A histidine on a strand of the target, a PepSY domain-containing protein, offered a binder both a ring to lean on and hydrogen-bonding partners. Nearby lay a helix bearing hydrophobic and charged side chains. The binder was a 90-residue minibinder. Every structure and outcome here was computed, so each verdict reflects a modelled interface and no laboratory measurement.

Target: MLKKTLTALTAAAALSAGAAMADRPGADWISIEQALSSAKQAGYTQIHKIEADDAGYWEGEGTKQDNRLYEFRVDGKTGKVIREQLDN

Starting binder: QKKKKKRRARRRARAMVPYEVLLRFPRGMRSVIQENPGAFSTDADIRAAARRIYDRAAAEEGAPPLSDDQFDDIMDNQMDYYRSLVAQAQ

In silico complex, binder last:
């Protein structure tokens, strides 16, 4: 019974009810851990950015063994590194 | 759809995190979110837990600490993902 802080629970329910219907990373995408694993396999030793992009990929920034900064993308469904470019 | 990003303004605050430290971060976050998703009702709850997990992982791996600005910059890139983990755990 009780309103039991409906306003507070409503905020949590908004997280779980209506807003949860929006497309979100992780439903049909590889996880962030899997994206990071793909980056490591591609030679990235340090990473600053790993961010889900609504265009369908994980967007990343990091350095390889050459200590140069790259921007890279990991395909959200396949987990393949699909683009690497020096960040100048 | 692609937007131009202003990477240059963030170079001084940009912190490169070793892969091993970075991987522990989302693993730890997934674990604590799955254990008690009700504890993560706000972005601030997510950020506070992430800060503790990062600091622990970095200390264990011998990685340098991050300033608040550096940490927030990394978290800004990942917040949507953690919000989705909270939603999925409920």

At the start, a binder loop ran along the target strand carrying that histidine, H48, with binder V17 and Y19 making backbone hydrogen bonds to target I47 and T45. The binder's second helix faced target I32, E33, L36 and K40, while its fourth reached R24, P25 and W58.

The first round, K5L/R11W/R14D, gave a large predicted loss, and the binder could no longer be placed reliably. Its K5 had no steady contact, but loop residues R11 and R14 had formed salt bridges with target D87, and R14 with E61 too. Removing both positive charges and adding an aspartate near these acids may have been costly.

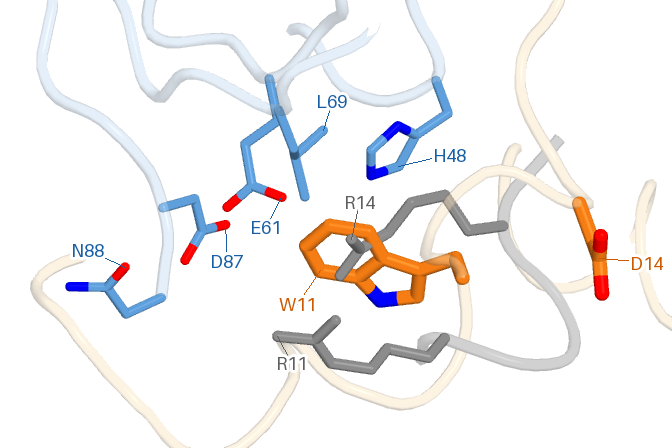
R11W/R14D near target H48, E61 and D87, with old side chains gray, new ones orange and target residues blue. Dashes in these pictures mark polar contacts in a single prediction; only those that persist from model to model count as bonds in the text.

R11F/A15V/M16K also ranked far lower, with no dependable binding mode. In the binder loop, R11 had paired with target D87, A15 had made a backbone hydrogen bond to H48, and M16 had rested against Q46, I47, H48, T63 and L69. A lost salt bridge or a crowded backbone could have contributed.

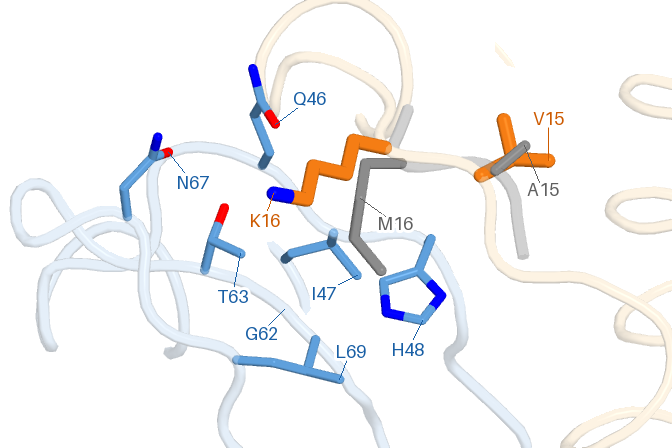
M16K/A15V beside target Q46, I47 and H48.

L22A produced a large predicted gain and became the working design. On the binder's second helix, leucine had touched target L36 and I47, whereas alanine touched only I47. A few other contacts disappeared too, so added contact did not explain the gain. Perhaps the smaller side chain let the helix settle more comfortably beside the strand.

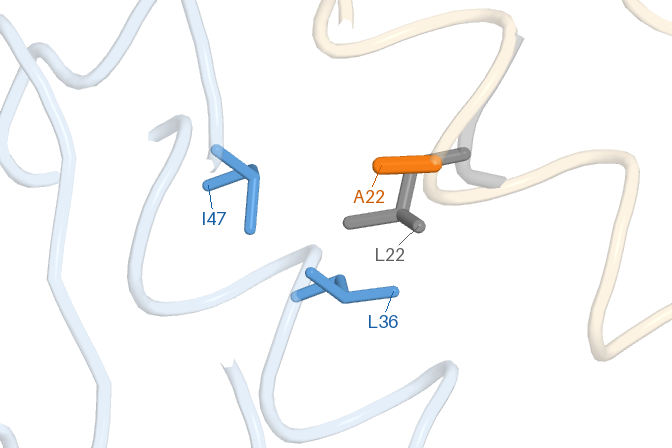
L22A with target L36 and I47.

R14M/M16P/Y81H was expected to reduce affinity sharply and left the binder's position uncertain. Binder R14 had paired with target E61, and M16 had lain against Q46 and H48. On the fourth helix, Y81 had touched target I32 and W58 and hydrogen-bonded to the I32 backbone, a reach that the shorter histidine might not match.

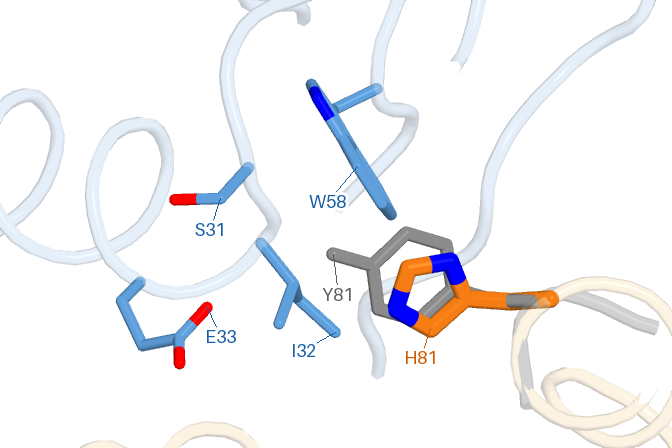
Y81H laid onto the earlier pose, near target I32 and W58.

M16H ranked about level with the working design and was not kept. The new histidine hydrogen-bonded to target Q46 but gave up methionine's contact with H48. The binder shifted, and its Y19 gained a hydrogen bond to the target L36 backbone. Polar contact apparently substituted for hydrophobic contact without net benefit.

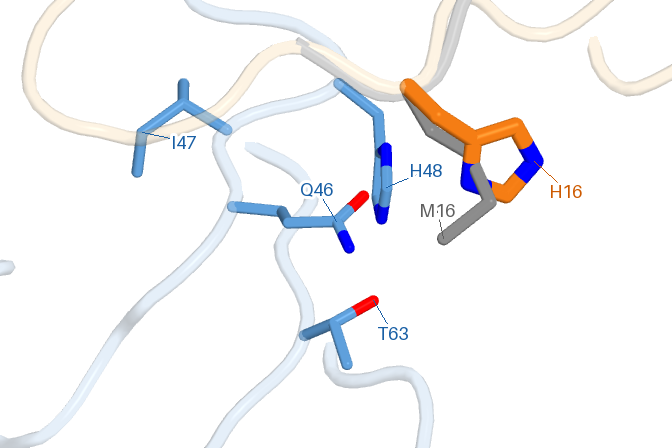
M16H beside target Q46 and H48.

A large predicted loss followed A22G/R30Y/Q88L, for which no trustworthy complex emerged. Binder A22 had touched target I47 and R30 had formed a salt bridge with E33, while Q88 had no steady partner. Glycine tends to loosen a helix and tyrosine lacks arginine's charge, so either could have mattered.

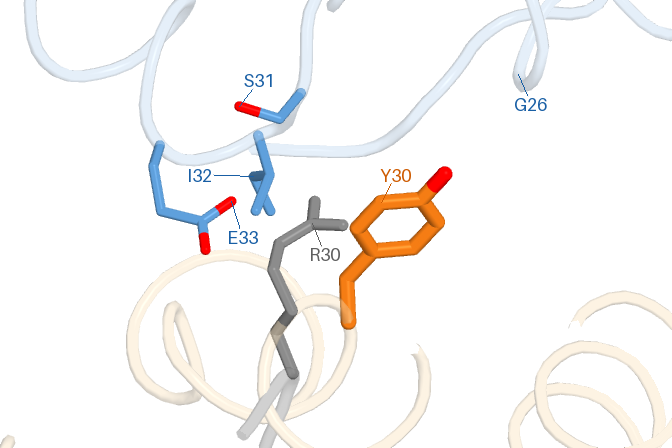
R30Y laid onto the earlier pose, near target I32 and E33.

E20D left the ranking essentially unchanged and was set aside. In the working design, E20 on the second helix only grazed target K40, and the shorter aspartate made no steady contact. Although binder Y19 gained hydrogen bonds to the backbone of target L36 and S37, the result suggested that reaching K40 from position 20 mattered little.

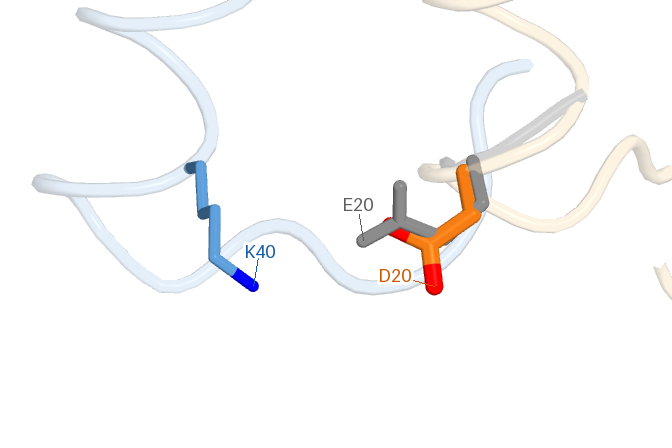
E20D with target K40.

With M16F/A22L/Q88A, the design ranked far lower and had no convincing placement. A rigid ring replaced the flexible methionine beside target Q46 and H48, leucine returned beside I47, and binder Q88 had no steady contact to lose. Undoing the helpful L22A swap was a plausible cause, though it was not isolated here.

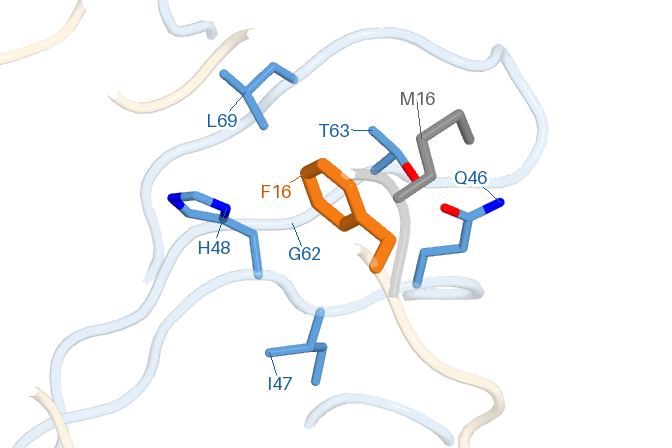
M16F beside target Q46, I47 and H48.

R14T brought no appreciable predicted change, and the working design kept its arginine. Threonine lost the salt bridge to target E61 but still touched H48 and added a hydrogen bond to it. In this design, a small polar side chain could apparently stand in for the charge.

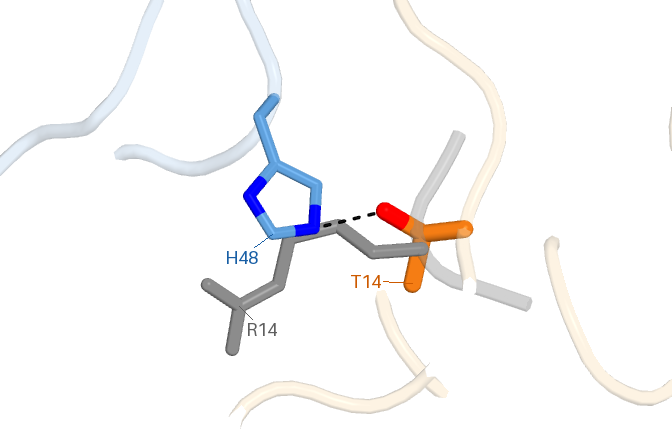
R14T and target H48, with the old binder laid onto the new pose.

M16P/Y19L/A22L was expected to weaken binding greatly. The binder adopted a different pose, in which P16 touched target H48 but not Q46, and L22 met target L15, L36 and I47. Binder L19 kept the backbone bond to T45 and added A39, Y44 and I47 to tyrosine's neighbors, L36 and K40. Broader hydrophobic contact thus did not guarantee a better ranking.

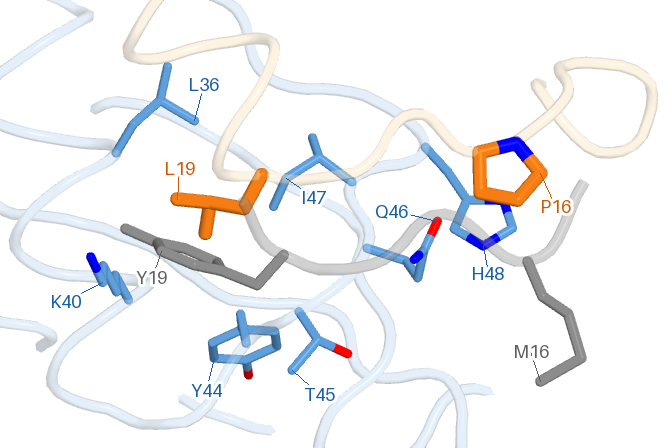
Y19L/M16P among target L36, K40, Y44, T45 and H48.

M16L/P18N/Q78W ranked far lower as well. Binder L16 retained target Q46 and H48 and added T63, while N18, like the proline, only brushed T45 and Q46. On the fourth helix, W78 traded glutamine's contact with target I32 for a hydrogen bond to the H48 backbone. The binder shifted and gained contacts elsewhere, so the contacts did not readily explain the loss.

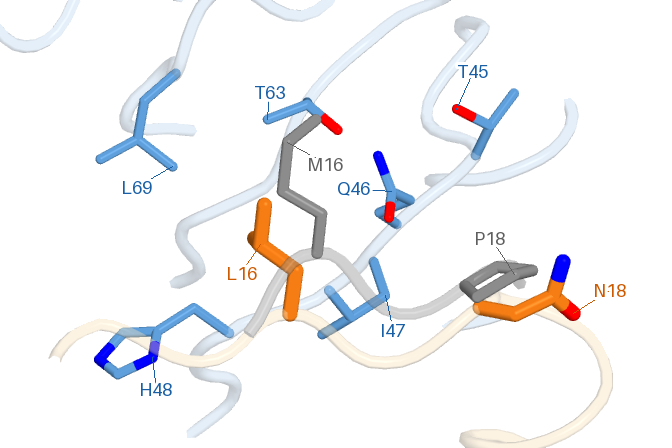
M16L/P18N near target T45, Q46, H48 and T63, with the old binder laid onto the new pose.

Y19R alone caused a large predicted loss, leaving no reliable docking arrangement. Tyrosine had rested against target L36 and K40 while its backbone bonded to T45. Arginine probably suited this spot poorly, since it removed the aromatic ring and brought a positive charge close to a lysine.

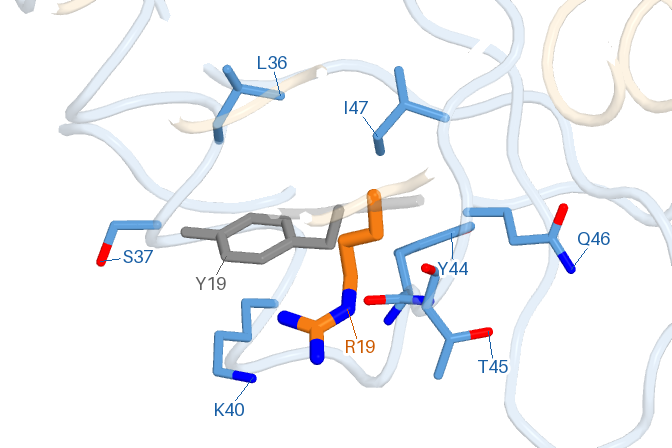
Y19R laid onto the earlier pose, near target L36, K40 and T45.

For R14N/V17L/P18R, expected affinity fell steeply and the binding mode was unresolved. Binder R14 had engaged target H48 and E61, V17 had paired backbones with I47, and P18 had skimmed T45 and Q46. Leucine lacks the beta-branching that favors an extended backbone, and arginine lacks proline's stiffness, so the loop may have lost its shape.

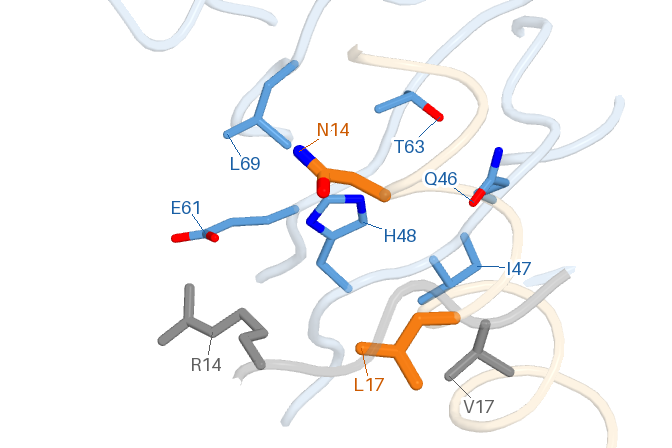
R14N/V17L laid onto the earlier pose, near target I47, H48 and E61.

A15S/P26G/Y81L dropped far down the ranking, with no well-defined complex. Binder A15 had only lightly touched target I47 and H48, but P26 and Y81 had both met I32. Glycine has no side chain to cover that isoleucine, and leucine could not repeat tyrosine's hydrogen bond, so the patch may have been left poorly engaged.

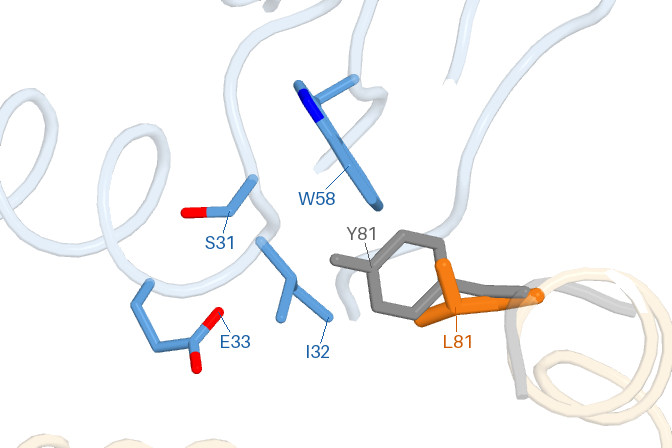
Y81L laid onto the earlier pose, near target I32 and W58.

R14K/L23N/Y81F carried a large predicted loss, and the binder again lacked a credible position. Lysine preserved the charge that had paired with target E61. However, asparagine put a polar group where binder L23 had lain against target E33 and L36, and phenylalanine removed the hydroxyl of Y81. The swaps' separate costs remained unknown.

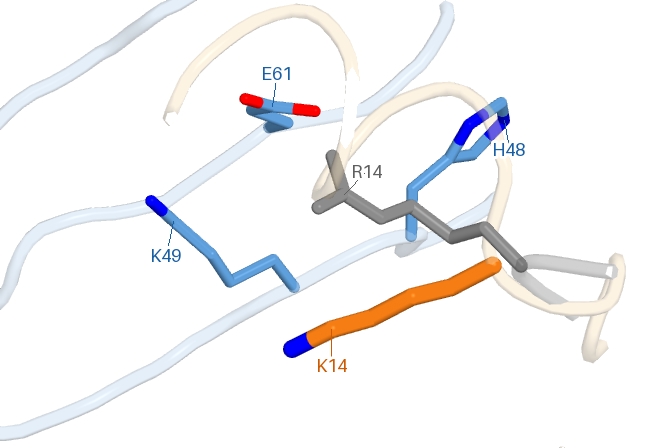
R14K laid onto the earlier pose, near target H48 and E61.

M16P/V17I/P26L ranked higher and became the working design. Binder P16 kept contact with target Q46 and H48, I17 kept the backbone pairing with I47, and L26 reached L36 as well as I32. As the binder shifted, its R14 gained a backbone hydrogen bond to H48, Q78 bonded to the I50 backbone and D80 met R24. The salt bridge to target E61 was lost, as were the contacts of binder N77 with K49 and Q78 with I32. A stiffer loop and better hydrophobic coverage may have helped, but no swap could be credited alone, and M16P had also appeared in losing combinations.

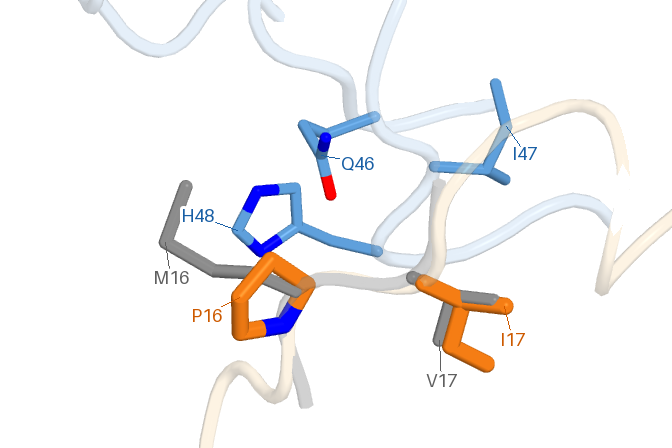
M16P/V17I beside target Q46, I47 and H48, with the old binder laid onto the new pose.

The best design overall therefore carried M16P/V17I/L22A/P26L. It ranked far above the start, and its interface was predicted with confidence.

Final binder: QKKKKKRRARRRARAPIPYEVALRFLRGMRSVIQENPGAFSTDADIRAAARRIYDRAAAEEGAPPLSDDQFDDIMDNQMDYYRSLVAQAQ

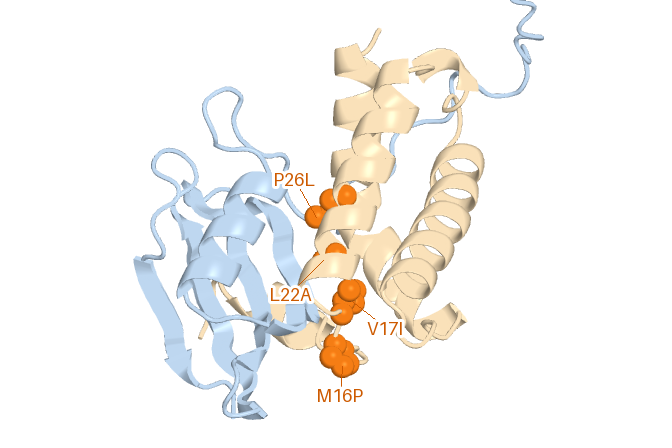
The final complex, with the target pale blue, the binder pale orange and side chains that differ from the start as orange spheres.

The predictions favored a binder that paired its backbone with target T45, I47 and H48, with a beta-branched residue at binder position 17. Positions 14 and 16 were more permissive, accepting threonine and histidine respectively, and the salt bridge to E61 appeared dispensable. Against the target helix, the favored arrangement was tyrosine at 19, a small alanine at 22, and leucines at 23 and 26 covering L36 and I32. Around that core, binder R30 paired with target E33, D80 paired with R24, N77 and Q78 hydrogen-bonded to E51 and I50, and Y81 rested against P25 and I32.

The clearest things to avoid were arginine at 19 and the bulkier leucine at 22. Glycines in the second helix and replacements of Y81 also accompanied large predicted losses, but only in combination with other swaps, so they remained weaker warnings.